Interviewer: This site on the bacterial small ribosomal subunit protein bS6 mixes greasy and charged side chains across strands and loops. How does a nanobody cover the former without stranding the latter away from water?

The target is: MTNLYEVLFIVPPTLTDDSYKELSDKIKSTIENKHESEIVKFEEWANRKLAYTINNHKNGKYYLLETKCSPTCIKEVELILSFEKTSVLRFLIDKIAEKKVAK

The starting nanobody is: EVQLVESGGGVVQPGRSLRLSCAASGFWLSSYRMHWVRQAPGKGLEWIGNINADGRTTYNPSLKSLVTISRDDSTNTLYLQMNSLRAEDTAIYYCARLFFLSEDEIFFLYWGKGTLVTVSS

The two are predicted to dock like this:
């Protein structure tokens, strides 16, 4: 059984490209190794409006992942993000309902 | 492109009621948890409540008796009904799709420009 999830995570602006690739590859492989799982979107959030709403922590690169996967799979992603204390400053995971898509 | 536009603010007398609207485009409100948040002059952001995709609502306990969040899926519009308004309810009111509030960080993804409510005695 799969659900649609939206994941936001924030990395330091000084995170090297190699370190980011290692993190993102780990997340992608964790999802893609699961049956019936799909990455719908995985991209850097380029909208700068967030920088104006974060009080003392305006610096960081924001990544948005939208994925269809099992509750077990998303827990593995959560563990990856929670263990990456130097690469991930903050993360948020939210479940999206797949209803009313007729339009 | 995701867009949220709040409306319905204005000047209102204490004790009155007011309904705010948030028109969404680029996504269906019925698919996402949505939040109402406010910011009083000179103060930080205060979470009002949310509505889940299934329609279940959760409120800030300090505001629970004052507010009701609802949604009209046919017009893709989110509502905030506020009753028994007080001067301390004067604030800019925002709707948001993704919202995070902690001791050190506050951020929104996909939020509107807000609508001002002034409760004048």
């Amino acid at each position: 059984m799969t659900n649609l999830y939206e994941v936001l995570f924030i990395v330091p602006p000084t995170l090297t490209d190699d370190s980011y690739k290692e993190l993102s590859d780990k997340i992608k492989s964790t999802i893609e190794n699961k049956h019936e799982s799909e990455i719908v979107k995985f991209e850097e959030w380029a909208n700068r409006k967030l920088a104006y709403t974060i009080n003392n922590h305006k610096n960081g690169k924001y990544y948005l992942l939208e994925t269809k996967c099992s509750p077990t799979c998303i827990k593995e992603v959560e563990l990856i993000l929670s263990f990456e204390k130097t690469s991930v400053l903050r993360f948020l995971i939210d479940k999206i309902a797949e209803k009313k898509v007729a339009k | 492109e995701v867009q949220l536009v709040e409306s319905g603010g204005g000047v209102v007398q204490p004790g009155r009621s007011l309904r705010l609207s948030c028109a969404a485009s680029g996504f269906w409100l019925s698919s996402y948890r949505m939040h109402w948040v406010r910011q009083a002059p000179g103060k930080g952001l205060e979470w009002i409540g949310n509505i889940n995709a299934d329609g279940r609502t959760t409120y800030n306990p300090s505001l629970k008796s004052l507010v009701t969040i609802s949604r009209d899926d046919s017009t893709n519009t989110l509502y905030l009904q506020m009753n028994s308004l007080r001067a301390e309810d004067t604030a800019i009111y925002y709707c948001a799709r993704l919202f995070f509030l902690s001791e050190d960080e506050i951020f929104f993804l996909y939020w509107g420009k807000g609508t001002l409510v002034t409760v004048s005695s």

Designer: Comparing variants offers clues. Every structure and effect here comes from computer prediction, with nothing measured in a lab. Each design modifies the reference, the best so far, beginning with a nanobody that cannot be placed reliably on the target. Numbering runs sequentially along each chain, without an antibody scheme.

Interviewer: What does S30E/L98G do, in CDR1 and CDR3?

Designer: The predicted effect is strongly positive, and this becomes the reference. Binder E30 forms a salt bridge with target K99 and a hydrogen bond to the target's K100 backbone. G98 only grazes target D94. Charge pairing or relief of crowding could be responsible, but neither substitution is isolated.

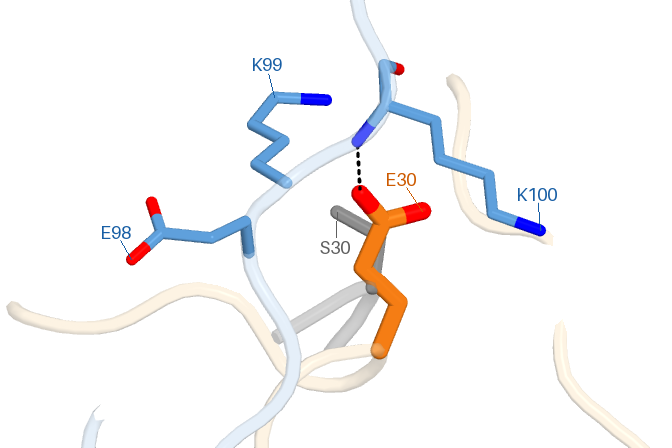
S30E beside target E98, K99 and K100, with the old side chain gray, the new one orange and target residues blue. Only one of the repeated predictions is pictured each time, with dashes for its possible hydrogen bonds; the text follows the consensus of the predictions, so the two can differ.

Interviewer: And S31Y/E105F, in the same loops?

Designer: It comes out behind in the prediction. Y31 keeps a backbone pairing with target A97 but loses serine's additional hydrogen bond. F105 trades a salt bridge with target R90 for packing against target T53, R90 and L92, perhaps a poor exchange.

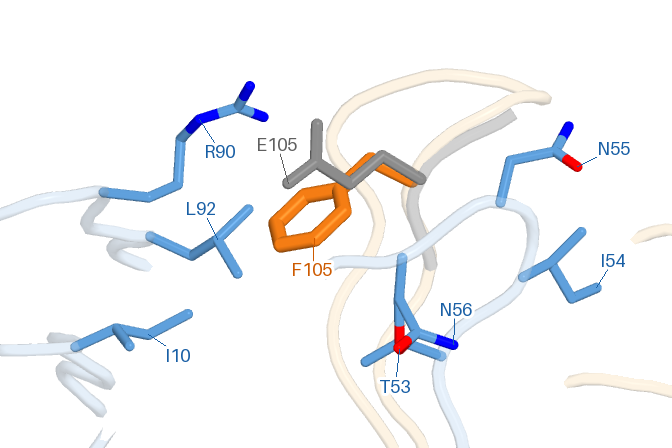
E105F with target I10, T53, R90 and L92.

Interviewer: What about R97V/L101T in CDR3?

Designer: That is predicted to be severely damaging, leaving no reliable placement. In the reference, R97 pairs with target E6, while L101 merely brushes target R90 and L92. Losing the salt bridge seems the likelier cause.

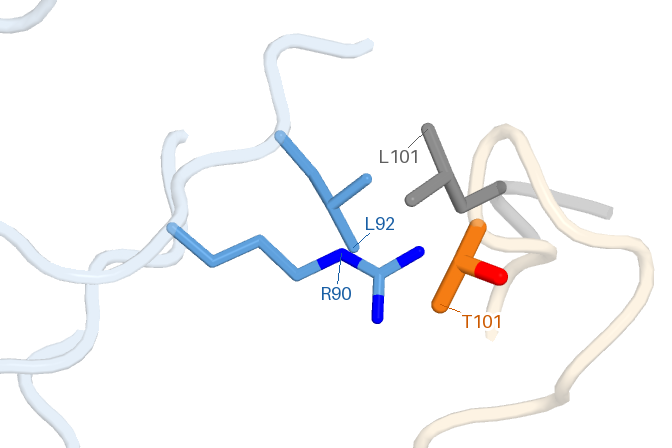
L101T with target R90 and L92.

Interviewer: How does G98V/F108N fare, also in CDR3?

Designer: It is expected to hurt badly, and the binding arrangement becomes uncertain. The reference's F108 lies against target Y52 and I54 and makes backbone hydrogen bonds with target A51 and Y52. Asparagine removes that ring, while valine may crowd a spot where glycine fits.

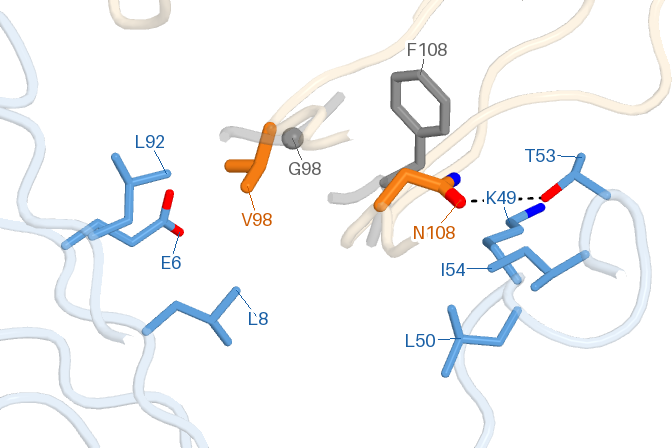
F108N and G98V with target E6, L8, L50, I54 and L92.

Interviewer: Suppose the substitutions are S31E/F107H?

Designer: The predicted effect is negative. In CDR3, F107 covers target L8, I10, Y62 and L92, a hydrophobic strand surface. The more polar histidine hydrogen-bonds to that tyrosine but leaves the isoleucine. E31 reaches the target's K99 backbone while giving up the extra bond to target A97. Backbone bonds from binder I106 and F108 to target I54 and Y52 also disappear.

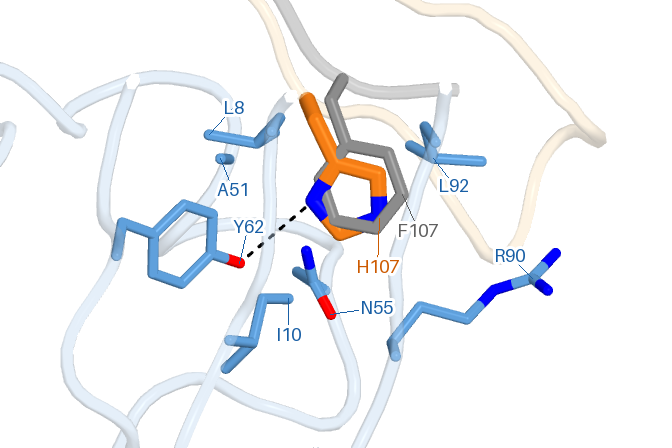
F107H with target L8, I10, N55, Y62 and L92.

Interviewer: What happens with R33A/I106M?

Designer: It is predicted to be tolerated, with no real change, so the reference stays. CDR1 loses R33's salt bridge to target D94, and CDR3's M106 skims target I54 without the former backbone bond. That bridge may be dispensable, unless methionine compensates.

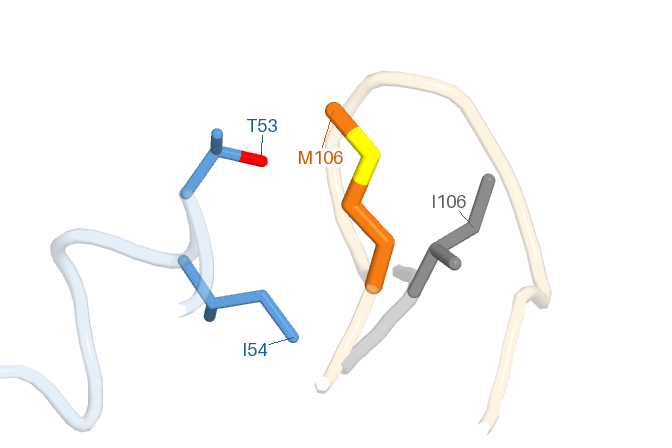
I106M with target T53 and I54.

Interviewer: And E30G/I106M?

Designer: This comes out ahead in the prediction, and both substitutions carry forward. G30 gives up the bridge to target K99, so that pairing appears unnecessary. Here M106 keeps the backbone bond with target I54 and also rests against it, a plausible hydrophobic match. Binder L101 settles onto target L92. Neither substitution can take sole credit.

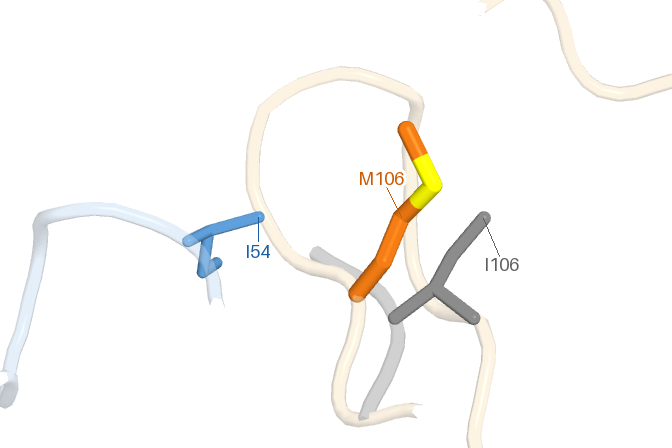
I106M with target I54.

Interviewer: What of W28S/A53S, in CDR1 and CDR2?

Designer: The pair is predicted to destabilize the complex. S28 still meets target K99, but offers far less surface than tryptophan for lysine's long chain. S53 loses alanine's contact with target I96. Reduced nonpolar contact at either position could explain it.

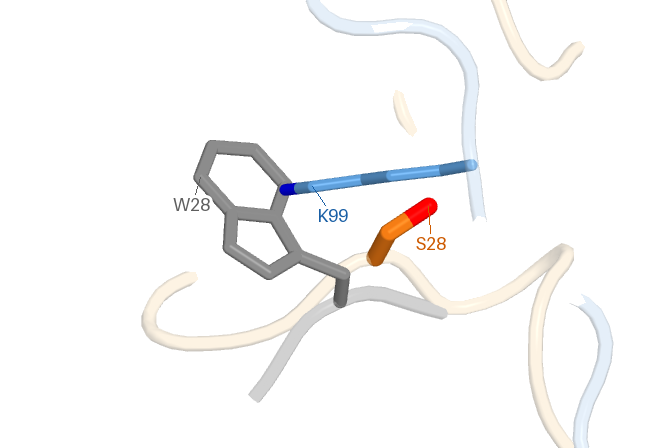
W28S with target K99.

Interviewer: How about A53I/F108V?

Designer: It is expected to hurt. I53 contacts target K95 and A97 instead of I96. Binder position 108 swaps a light touch on target A51 and Y52 for one on W45. Although other contacts form, CDR3's F99 loses target L8, L92 and D94, suggesting a less well seated loop.

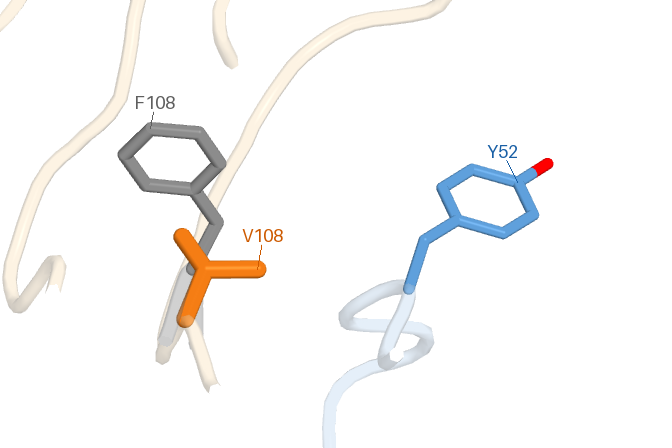
F108V with target Y52.

Interviewer: And F107H/L109V, both in CDR3?

Designer: That falls far behind in the prediction. H107 again bonds to target Y62, but loses target I10 and I54. The shorter V109 keeps target W45 and loses L64. Thinner hydrophobic coverage probably outweighs a new salt bridge from binder R97 to target E66.

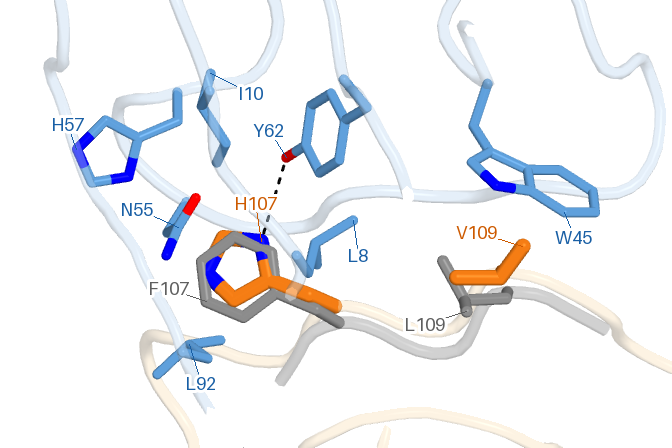
F107H and L109V with target L8, I10, W45, Y62 and L92.

Interviewer: What does A53I/M106Y give?

Designer: It is predicted to be advantageous and becomes the reference. I53 spans target K95, I96 and A97, where alanine reaches only I96. Y106 lies against target I54, though without the backbone bond. Broader packing may help, but A53I also appears in a losing design, so its partner seems to matter.

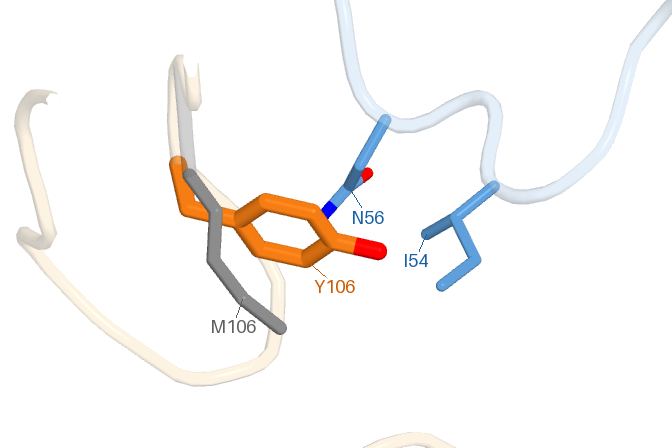
M106Y with target I54 and N56.

Interviewer: What about S31D/R97S?

Designer: The predicted effect is strongly negative, with no dependable arrangement to inspect. The substitutions remove the serine that bonds to target A97 and the arginine that pairs with target E6. R97V/L101T fares the same way, which implicates the arginine without isolating it.

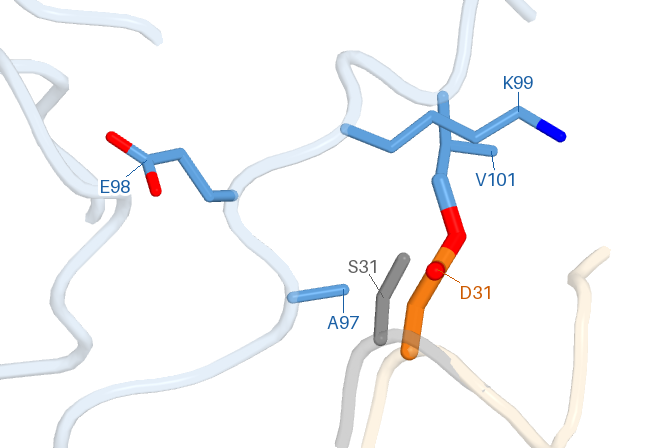
S31D with target A97, E98, K99 and V101.

Interviewer: And I53T/F99Y?

Designer: This is predicted to be damaging. Binder T53 retains only target A97. Y99 gains a hydrogen bond to target E6 but loses target L8 and I93, and binder Y32 leaves that glutamate. The added hydroxyls apparently fail to repay the lost packing.

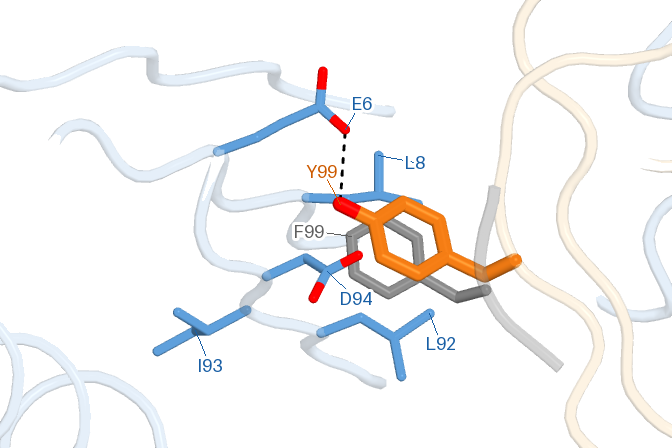
F99Y with target E6, L8, L92, I93 and D94.

Interviewer: How does W28Y/I53W compare?

Designer: It comes out about level in the prediction and is not kept. Y28 stays against target K99 and adds a hydrogen bond. W53 covers the same residues as isoleucine and bonds to the target's K95 backbone. The rings seem to fit, but the extra bonds bring no evident gain.

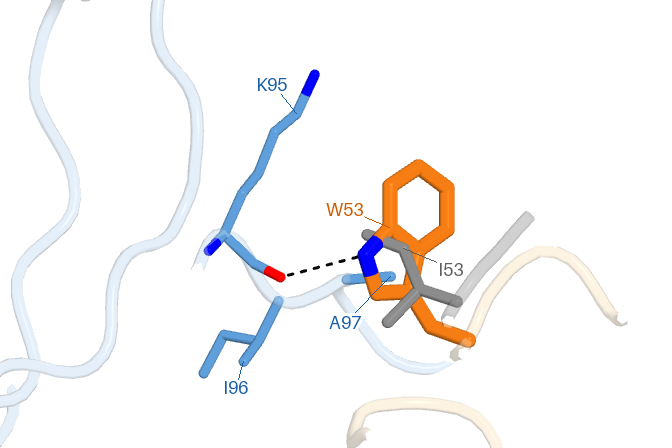
I53W with target K95, I96 and A97.

Interviewer: And I53W/E103T?

Designer: That combination is expected to hurt. W53 makes the contacts just described, and neither glutamate nor threonine at CDR3 position 103 holds steadily onto the target. The contacts do not explain this result.

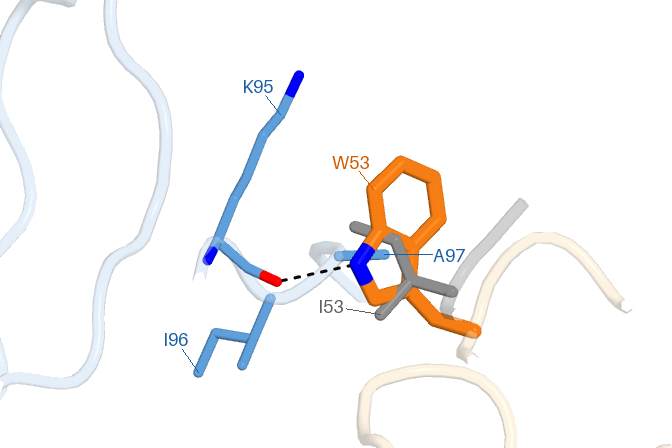
I53W alongside target K95, I96 and A97.

Interviewer: Where does S31M/L109W land?

Designer: It is predicted to destabilize the complex greatly, and the nanobody shifts on the target. L109 nestles against target W45 and L64, whereas tryptophan moves onto target L8, I10 and Y62, which binder F107 covers in the reference. The ring may be too large for leucine's place. M31 touches target A97 and K99 but lacks serine's extra hydrogen bond. Binder Y32 also parts from target E6, and F99 from target I93.

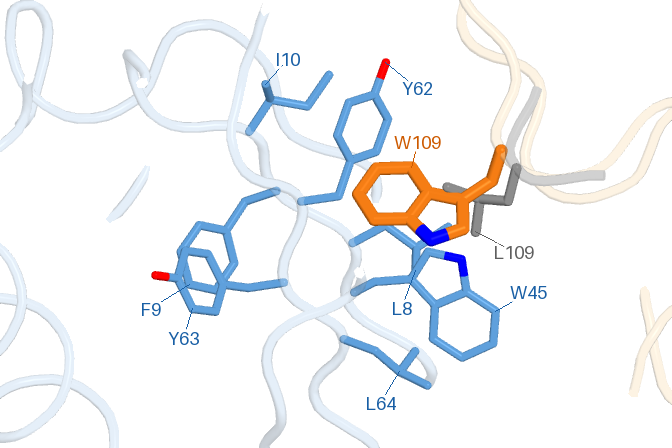
L109W with target L8, I10, W45, Y62 and L64.

Interviewer: What does E103D/L109V do?

Designer: It comes out behind in the prediction. D103 only grazes target N55, and V109 keeps leucine's partners, target W45 and L64. Valine may fill that space less fully, but the contacts leave the cause open.

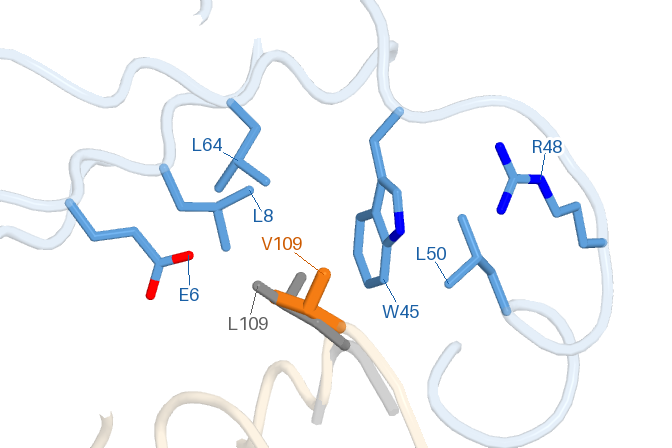
L109V with target L8, W45, L50 and L64.

Interviewer: And S31D/E105F?

Designer: The predicted effect is strongly negative, and the nanobody again sits differently. D31 keeps the backbone pairing with target A97 but not the additional bond. F105 gives up the salt bridge to target R90 and lies across target I10, R90 and L92, while binder F107 loses that same isoleucine and leucine. The two phenylalanines may be competing for one patch.

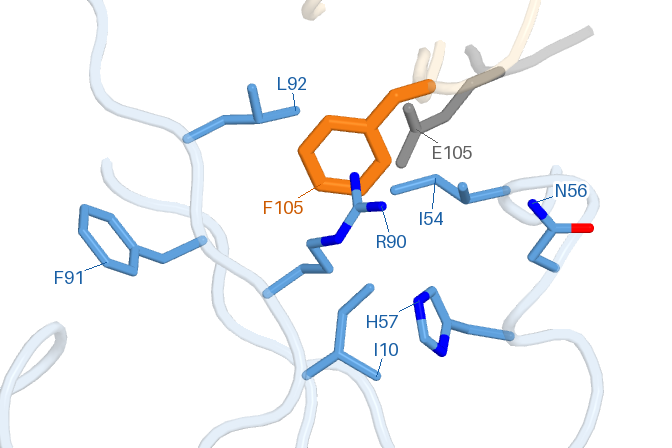
E105F with target I10, I54, R90 and L92.

Interviewer: Which design is best overall?

Designer: The reference reached with A53I/M106Y, which comes out far ahead of the start in the prediction and has a confidently modelled interface. It differs from the start by S30G/A53I/L98G/I106Y.

Its sequence is: EVQLVESGGGVVQPGRSLRLSCAASGFWLGSYRMHWVRQAPGKGLEWIGNINIDGRTTYNPSLKSLVTISRDDSTNTLYLQMNSLRAEDTAIYYCARGFFLSEDEYFFLYWGKGTLVTVSS

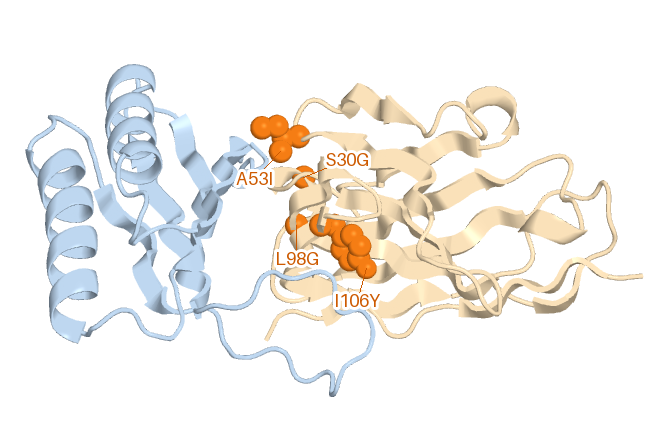
The whole final complex, with the target pale blue, the binder pale orange and the side chains that differ from the start as orange spheres.

Interviewer: So what does this target want from a binder?

Designer: The substitutions come in pairs, so each position's role is an inference. The predictions favor a nonpolar CDR3 core: phenylalanines at 99 and 107 over the strand surface around target L8 and L92, and a medium-sized leucine at 109 against target W45 and L64. Glycine at binder position 98 and phenylalanine at 108 may help seat that loop, while a large side chain such as tyrosine at 106 meets target I54. Nearby charges are best matched, binder R97 with target E6 and binder E105 with target R90, whereas the salt bridges from positions 30 and 33 look optional.

In the other loops, the predictions favor a small serine at 31 bonding to the target's A97 backbone, an aromatic ring at 28 beside target K99, and a sizeable hydrophobic residue at 53 across target K95, I96 and A97. They disfavor designs that remove R97, replace S31, add polar groups at binder positions 53, 99 or 107 at the cost of packing, or put large rings at 105 or 109. On this surface, a new hydrogen bond does not appear to repay lost hydrophobic coverage.